# Fitting a minibinder to the helical surface of a bacterial ATPase

The surface this binder covers, on an ATPase from Gammaproteobacteria, is built mostly from helices. Alanine, leucine, isoleucine and aromatic side chains form a hydrophobic patch, with charged residues nearby. The binder is a helical miniprotein of 65 residues.

Target sequence: MDIKTFGELINWTRDLHAHLARCLSHCATKNEEARAQALLDYLATHESEMERIVNEFKSQGDSKVLETRVYDYLSHHPIKTHRTCDEPYAQLDFEGICREVFDFHDQIEDLYRTMADKAEIPEAKELLQSLLTMEENEAMRLARQIGRMNDL

Starting binder: MSKIERKYYRAGLELLRKYKDESPRARYLLEILEEKGEYFEQFDFLPIFFAINKIEKEIERRRRR

A model of the two together, with the target as the first chain:
Amino acid sequence: MDIKTFGELINWTRDLHAHLARCLSHCATKNEEARAQALLDYLATHESEMERIVNEFKSQGDSKVLETRVYDYLSHHPIKTHRTCDEPYAQLDFEGICREVFDFHDQIEDLYRTMADKAEIPEAKELLQSLLTMEENEAMRLARQIGRMNDL
Amino acid sequence: MSKIERKYYRAGLELLRKYKDESPRARYLLEILEEKGEYFEQFDFLPIFFAINKIEKEIERRRRR
């Protein structure tokens, strides 16, 4: 495990959002179903915004806080992502894409929640709680737009 | 409209026309799309597609009952 500090953890989650944005954008050029293609483009833009927002949160963090060592969550709860962008979303329909993207966000939320619970320094806990709240709010907004909360 | 916007516009029209007699919301959205859809930018179509997905689920649920 190469992640030892809160700063490195936040960099890693920021980079996960960037990687997801690239994969969604790439697969949008390959998926032939109009609704899936439109969703992939939208989600790629969304994940790029999440990358920028996470980076902004990190930049506001105190350097002493960001250098604090983290609980080794990822050894016990590896985050499942696609290593390549070749075709992970190219064959999925609208609902399949939603499942993959919401599962990714659930994993990030669980990561932030556990890290915030384990944080001993109040400023680190506050930073992680802010990141968690931001991720939760965005996932709820996406779910409302997609209609998952109202699915009967 | 760009090439992708025309693709989304046509897909939206096709789907809403398919459901217009089974869903008052589909008929309403079809009227909006026919009247104003030529001014929609690429991402404006996504709420229409979300609504269509929801309409399809409602129709499928009714048919299983």

Every structure and outcome here is a computational prediction, not a laboratory measurement. Each candidate makes one or two substitutions in the best binder so far, the running best, and is compared with it.

## The third helix and the hydrophobic patch

The first candidate combines Phe49Trp and Lys57Arg in the binder's third helix. Phe49 rests against target Arg35 and Ala38, while Lys57 forms a salt bridge with target Glu95. The pair is predicted to reduce affinity and is set aside. No reliable complex emerges, so either the bulkier ring or the reshaped positive group could be responsible.

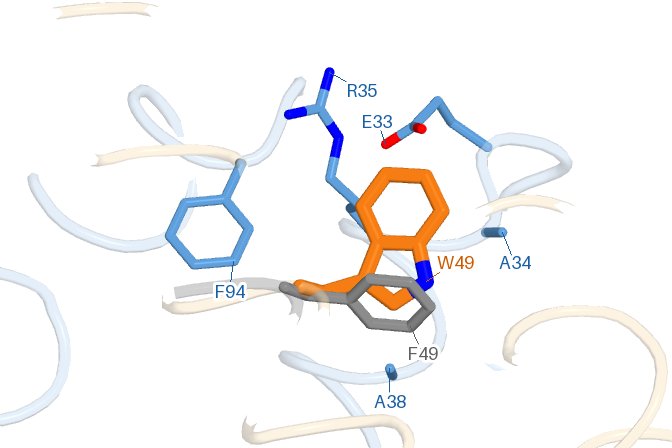
Phe49Trp near target Arg35, Ala38 and Phe94, with the old side chain gray, the new one orange and target residues blue. Throughout, dashed lines are the polar contacts of just the one model drawn; only those that persist from model to model count as bonds in the text.

Phe50Leu replaces a ring that touches target Phe94 and Ile146. The predicted binding outlook is negative, and the starting design stays. The variant's placement is uncertain, but a smaller, branched side chain may cover this surface less well than a flat ring.

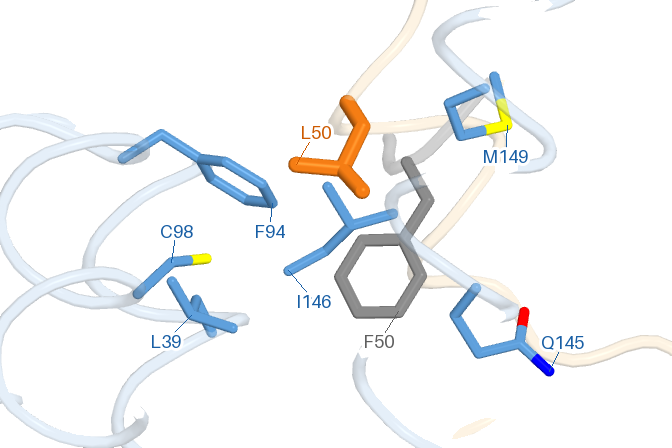
Phe50Leu beside target Leu39, Phe94 and Ile146.

Next come Leu15Tyr and Asn53Ser. Leu15, in the binder's first helix, leans on target Arg35, and Asn53 meets target Phe94. Against the running best, the pair is predicted to make a poorer binder, so neither is kept. Without a dependable structure, the effects of enlarging one side chain and shortening the other remain unclear.

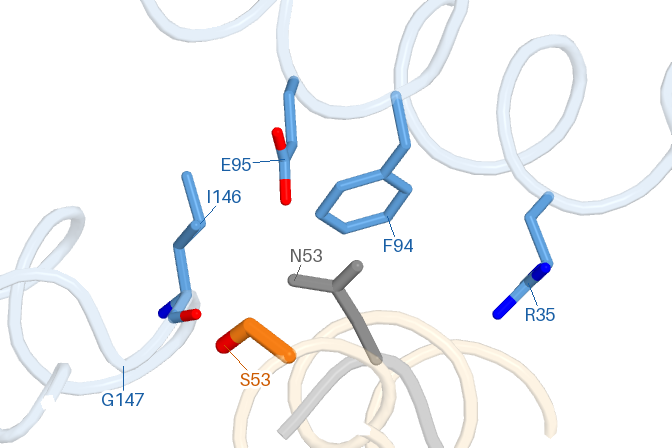
Asn53Ser near target Arg35, Phe94 and Glu95.

Phe50Tyr adds a hydroxyl to the ring lying against target Phe94 and Ile146. Predicted binding improves greatly, and this variant becomes the running best. Tyr50 keeps target Phe94 and exchanges Ile146 for Gly147, Arg148 and Asp151. Elsewhere, binder Leu46 gains target Ile146, binder Phe49 gains target Phe94, and binder Lys54 forms a salt bridge with target Asp151. Tyrosine plausibly suits this boundary, offering a ring to the hydrophobic patch and a polar tip to its edge.

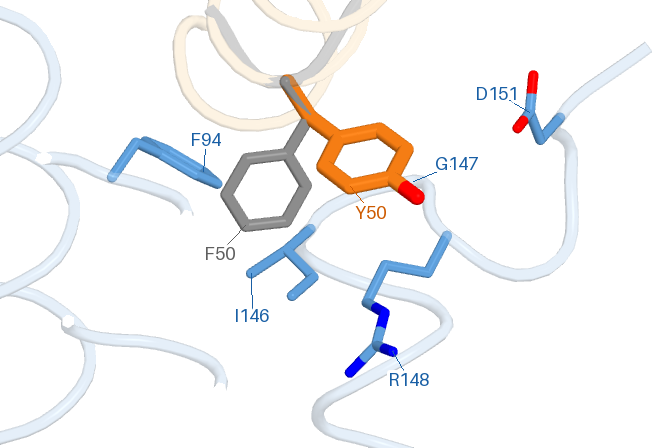
Phe50Tyr among target Phe94, Gly147, Arg148 and Asp151.

Leu46Phe changes a side chain nestled among target Ala38, Leu39, Tyr42, Phe94 and Ile146. The model suggests that affinity ends up far lower than before, so leucine stays. No trustworthy arrangement is found; a rigid ring may be too large for this hollow.

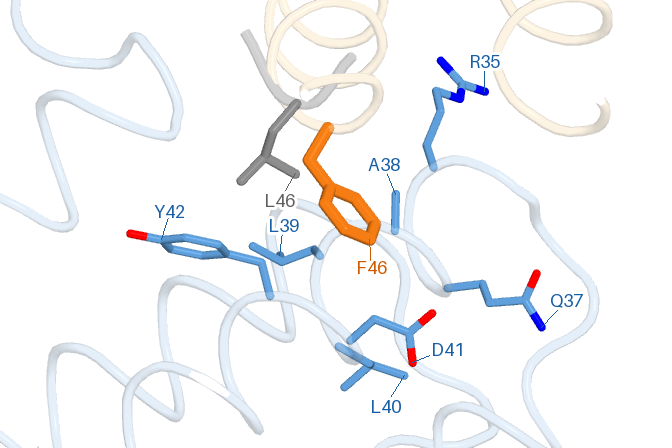
Leu46Phe beside target Ala38, Leu39 and Tyr42.

Leu46Val puts a shorter side chain into the same hydrophobic hollow. Placed in the running best, it shifts predicted binding sharply for the worse and is dropped. The complex is too uncertain to show why, though valine may fall short of its neighbors as this particular binder sits.

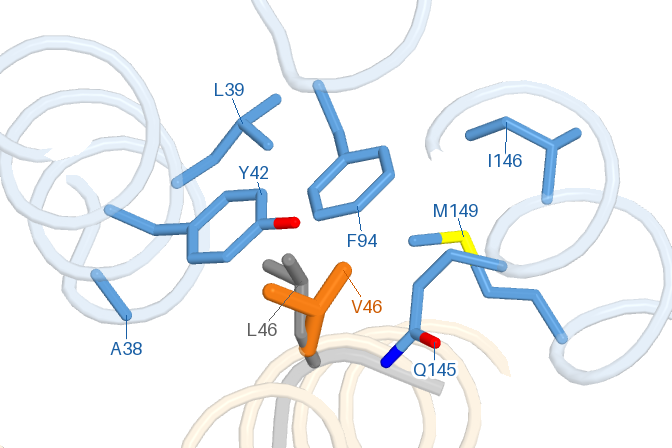
Leu46Val among target Ala38, Leu39, Tyr42, Phe94 and Ile146.

## Around the target's Arg35

Phe49Tyr adds a hydroxyl to the ring that now touches target Arg35, Ala38 and Phe94. The substitution is predicted to reduce affinity severely, and phenylalanine remains. There is no convincing bound structure, but one possibility is that the hydroxyl is buried without a hydrogen-bonding partner to replace water.

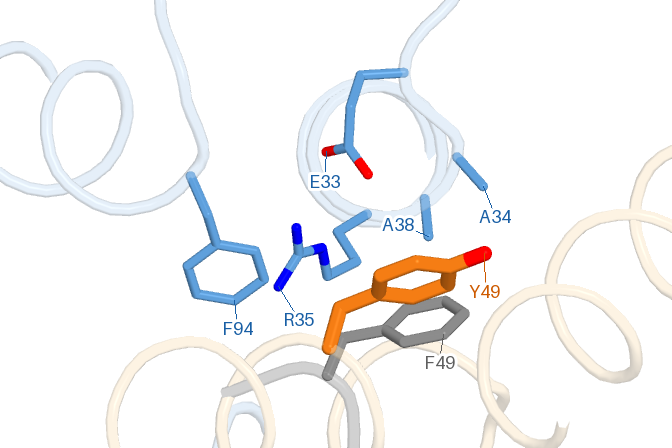
Phe49Tyr near target Arg35, Ala38 and Phe94.

Asn53Asp alters a residue that, in the running best, hydrogen bonds to target Arg35 and lies against both it and Phe94. The computed binding outlook is strongly negative, so the candidate is discarded. Its contacts cannot be read reliably. An acid might seem a natural partner for arginine, but it could be costly beside the target's hydrophobic Phe94 and acidic Glu95.

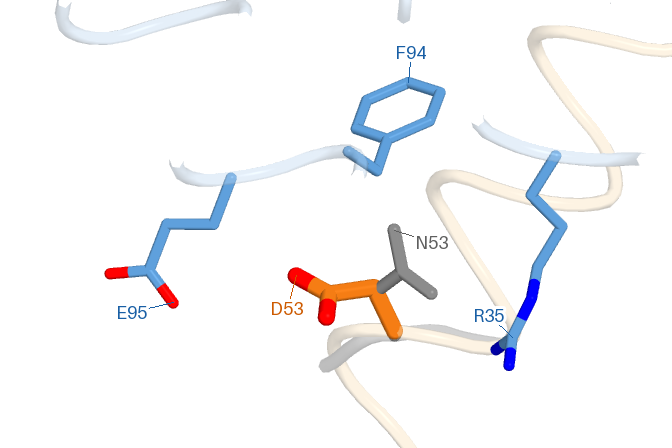
Asn53Asp beside target Arg35, Phe94 and Glu95.

Ile52Val trims a third-helix residue that only grazes target Arg35. Against the running best, it is predicted to leave a far poorer binder, and isoleucine stays. The variant has no well-defined placement, and so faint a contact does not explain the loss. Ile52 may instead support the binder's own fold.

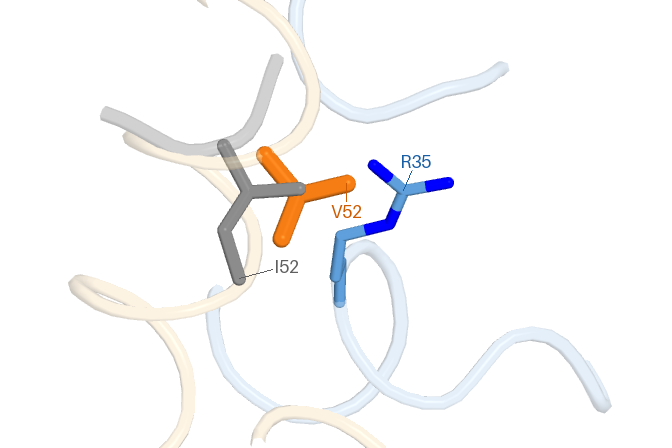
Ile52Val next to target Arg35.

Another candidate pairs Leu15Tyr with Tyr50Phe. Leu15 touches target Arg35, while Tyr50 meets target Phe94, Gly147, Arg148 and Asp151. Binding is expected to deteriorate greatly, and the running best stands. No dependable complex results. Undoing the earlier gain at position 50 could be explanation enough, so this says little about Tyr15.

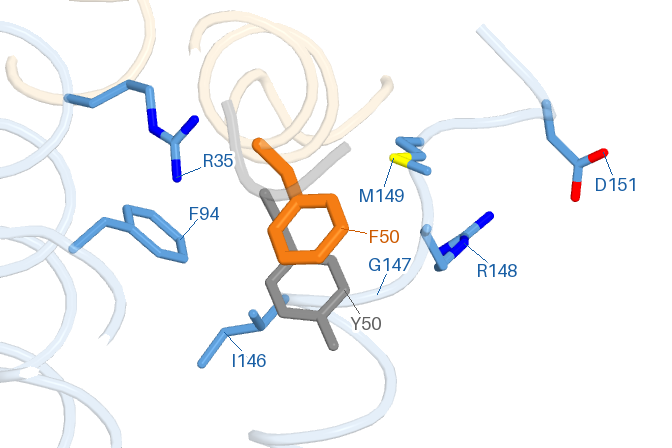
Tyr50Phe among target Phe94, Gly147, Arg148 and Asp151.

## The polar rim

Ile4Lys and Lys54Arg arrive together. Ile4, in the first helix, just brushes target Gln37, and Lys54 holds its salt bridge with target Asp151. The model suggests that affinity is higher than before, and both substitutions join the running best. Lys4 forms a salt bridge with target Asp41, Arg54 has no consistent partner in this structure, and binder Leu29 picks up target Leu152. The new charge pair is an appealing explanation, but neither substitution is tested alone.

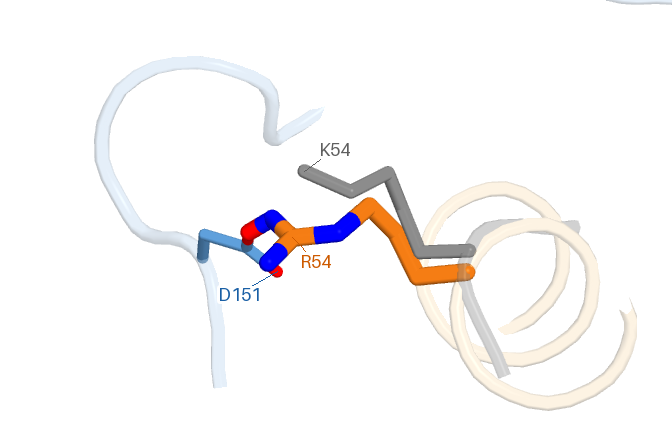
Lys54Arg beside target Asp151.

Asn53Thr replaces the amide that hydrogen bonds to target Arg35 and touches target Phe94. Placed in the running best, it shifts predicted binding favorably and is carried forward. Thr53 keeps the hydrogen bond but leaves Phe94, and binder Leu29 loses target Leu152. These contacts alone do not explain the gain. Perhaps a compact, neutral side chain with less freedom to move makes the same bond at lower cost.

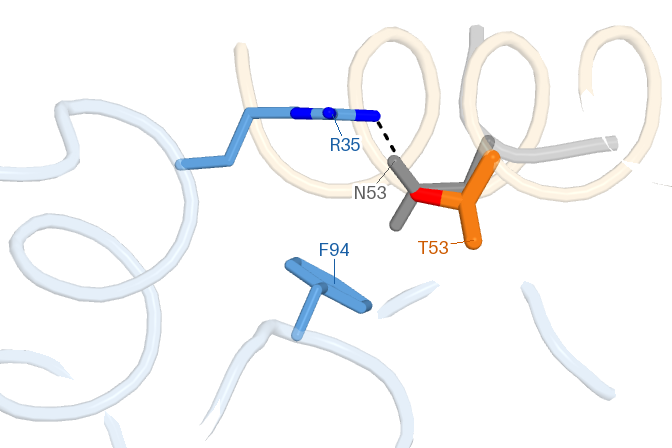
Asn53Thr near target Arg35 and Phe94.

## The central contacts and their neighbors

Tyr50Phe, now by itself, removes the hydroxyl from a residue touching target Phe94, Gly147 and Arg148. It is predicted to reduce affinity greatly, so tyrosine stays. Phe50 settles against target Tyr42, Phe94, Gln145 and Ile146, and the binder shifts. Its Thr53 gains target Phe94, but its Tyr8 loses a hydrogen bond to target Asp41, and its Phe43 leaves target Asp41 and Tyr42. The hydroxyl therefore seems to help set how the whole binder sits.

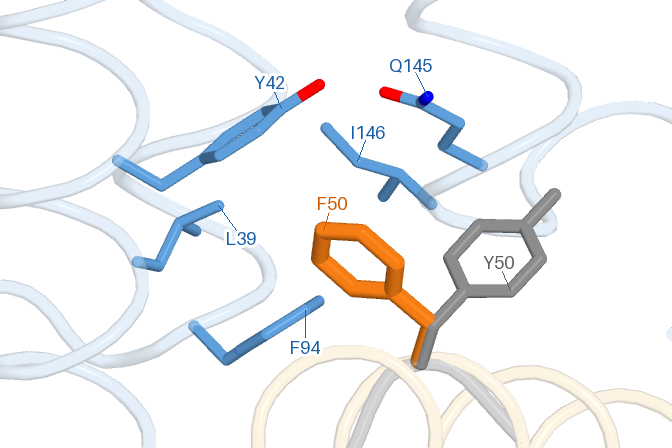
Tyr50Phe among target Tyr42, Phe94, Gln145 and Ile146.

Phe49Arg and Arg54Glu both alter charge. Phe49 lies against target Arg35, Ala38 and Phe94, and in the current running best Arg54 forms a salt bridge with target Asp151. The predicted binding outlook is strongly negative, and neither is retained. Although the geometry is unresolved, both could bring like charges together: Arg49 near target Arg35, and Glu54 near target Asp151.

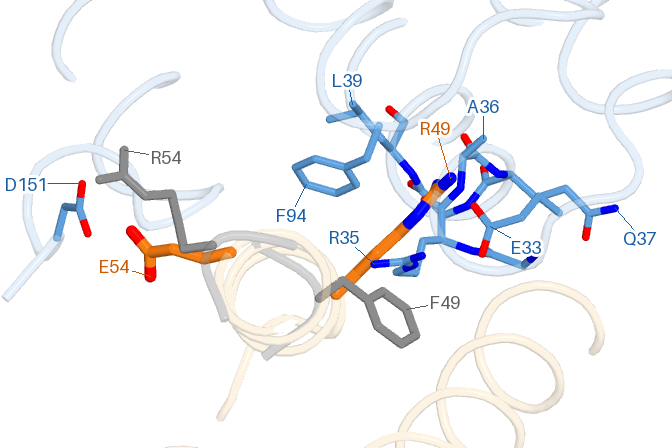
Phe49Arg and Arg54Glu with target Arg35, Ala38, Phe94 and Asp151.

Tyr8Met exchanges a first-helix residue that covers target Ala34 and Ala38 and hydrogen bonds to target Asp41. Against the running best, the result is predicted to be a much poorer binder, so Tyr8 remains. The model cannot place this variant securely. Flexible methionine lacks both the hydroxyl and the broad ring, which plausibly fits the shallow surface over the alanines.

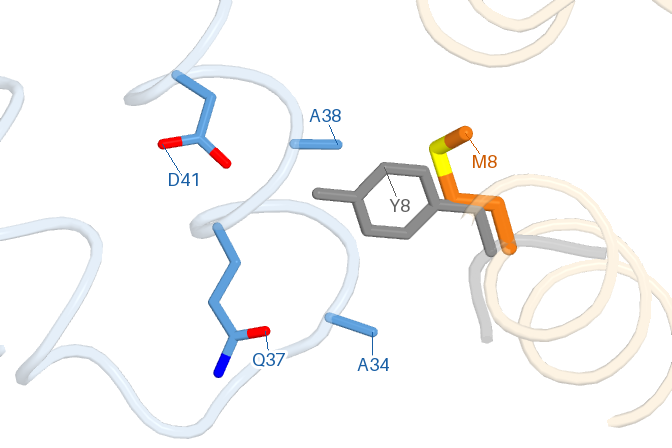
Tyr8Met beside target Ala34, Gln37, Ala38 and Asp41.

Gln42Met and Ile52Lys change third-helix residues that only skim target Asp41 and Arg35, respectively. Modelled binding deteriorates sharply, and the pair is dropped. There is no reliable structure to inspect. Lys52 might repel target Arg35 or disturb the binder's own packing, but a contribution from Met42 cannot be excluded.

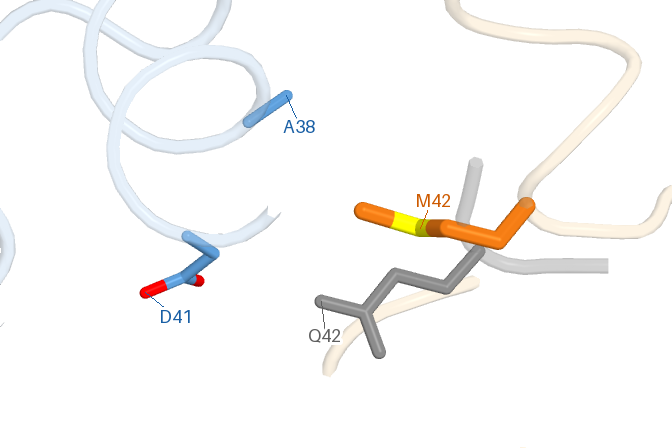
Gln42Met near target Ala38 and Asp41.

Leu46Met comes with Tyr50Trp. Leu46 currently touches target Ala38, Leu39, Tyr42 and Ile146, and Tyr50 touches target Phe94, Gly147 and Arg148. The model suggests much lower affinity, leaving the running best unchanged. Met46 trades target Tyr42 for Phe94, while Trp50 keeps the same neighbors as tyrosine. Farther away, binder Tyr8 loses its hydrogen bond to target Asp41, and binder Phe43 parts from target Asp41 and Tyr42. The longer chain, the larger ring or both may pry that side of the interface loose.

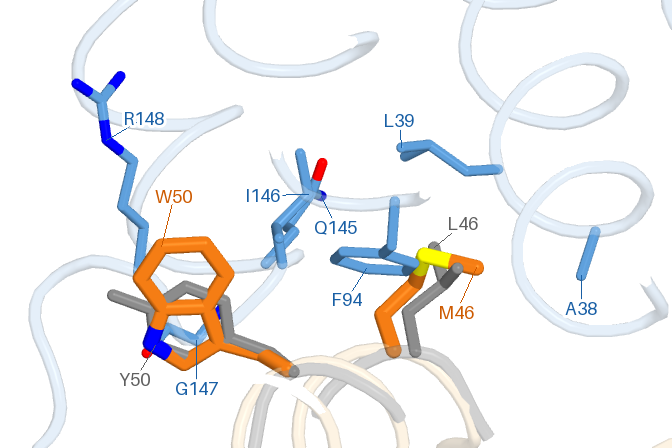
Leu46Met and Tyr50Trp among target Ala38, Leu39, Phe94, Ile146, Gly147 and Arg148.

Leu46Val shortens the side chain touching target Ala38, Leu39, Tyr42 and Ile146, this time in a binder carrying Lys4, Thr53 and Arg54. Placed in this running best, it shifts predicted binding favorably and is kept. Val46 retains all those neighbors and adds target Phe94. Binder Lys7, Tyr28 and Phe43 gain contacts with target Ala34, Leu152 and Thr45, respectively. In exchange, binder Tyr8 loses its hydrogen bond to target Asp41, binder Phe43 loses a backbone hydrogen bond with target Gln145, and binder Tyr50 leaves target Arg148.

The same substitution fares very badly in the earlier background, so its value depends on the rest of the sequence. The intervening substitutions may let the binder settle around a smaller side chain, though which of them matters is unknown.

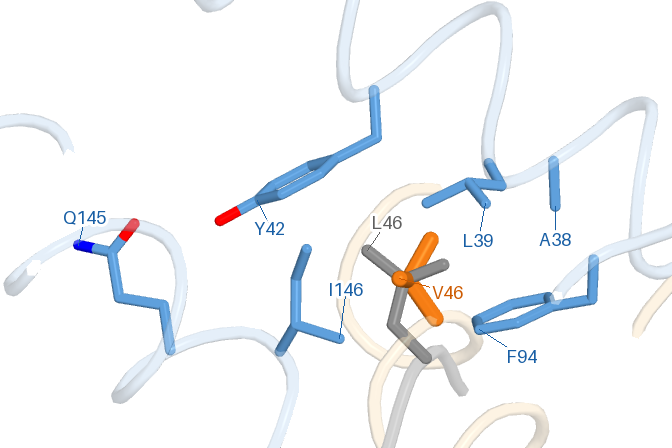
Leu46Val surrounded by target Ala38, Leu39, Tyr42, Phe94 and Ile146.

## The interface as a whole

The best design of the series carries Ile4Lys, Leu46Val, Phe50Tyr, Asn53Thr and Lys54Arg. It is predicted to bind far better than the starting design, and its interface is modelled with confidence.

Final binder: MSKKERKYYRAGLELLRKYKDESPRARYLLEILEEKGEYFEQFDFVPIFYAITRIEKEIERRRRR

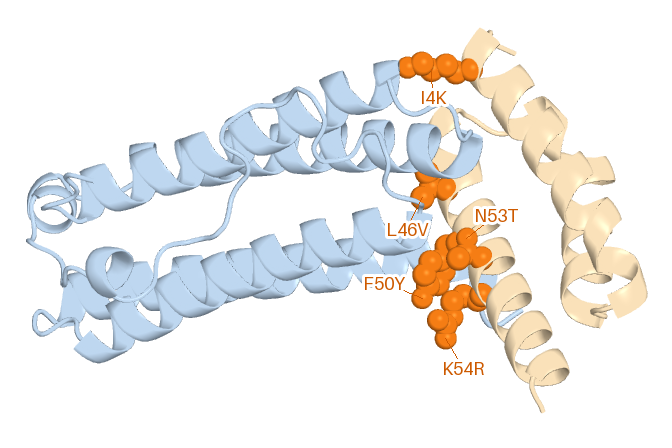
The whole final complex, with the target pale blue, the binder pale orange and the side chains that differ from the start as orange spheres.

The predictions favor a binder whose third helix fits the hydrophobic patch without crowding it. Position 46 calls for a modest aliphatic side chain, leucine or valine depending on the surrounding sequence. Position 49 does best with phenylalanine against target Arg35, Ala38 and Phe94. The clearest preference is for tyrosine at position 50, which in the final design spans target Phe94, Ile146, Gly147 and Asn150. On the first helix, Tyr8 is favored over the target's alanines; since the final design lacks its hydrogen bond, the ring may be what counts.

Around this center, the favored design meets target Arg35 with neutral Thr53 and acidic Glu56, and pairs its Lys4 and Lys57 with target Asp41 and Glu95. It also holds the end of the target chain through positions not varied here: binder Asp44 pairs with target Arg148, binder Arg25 hydrogen bonds to the target's backbone, and binder Leu29, Pro47, Ile48 and Ala51 gather around target Met149.

The predictions argue against phenylalanine at binder position 46, a more polar or larger side chain at 49, losing the hydroxyl at 50 and an acid at 53. They also favor keeping Ile52, however little of the target it touches, and retesting a central substitution once other parts of the interface have changed.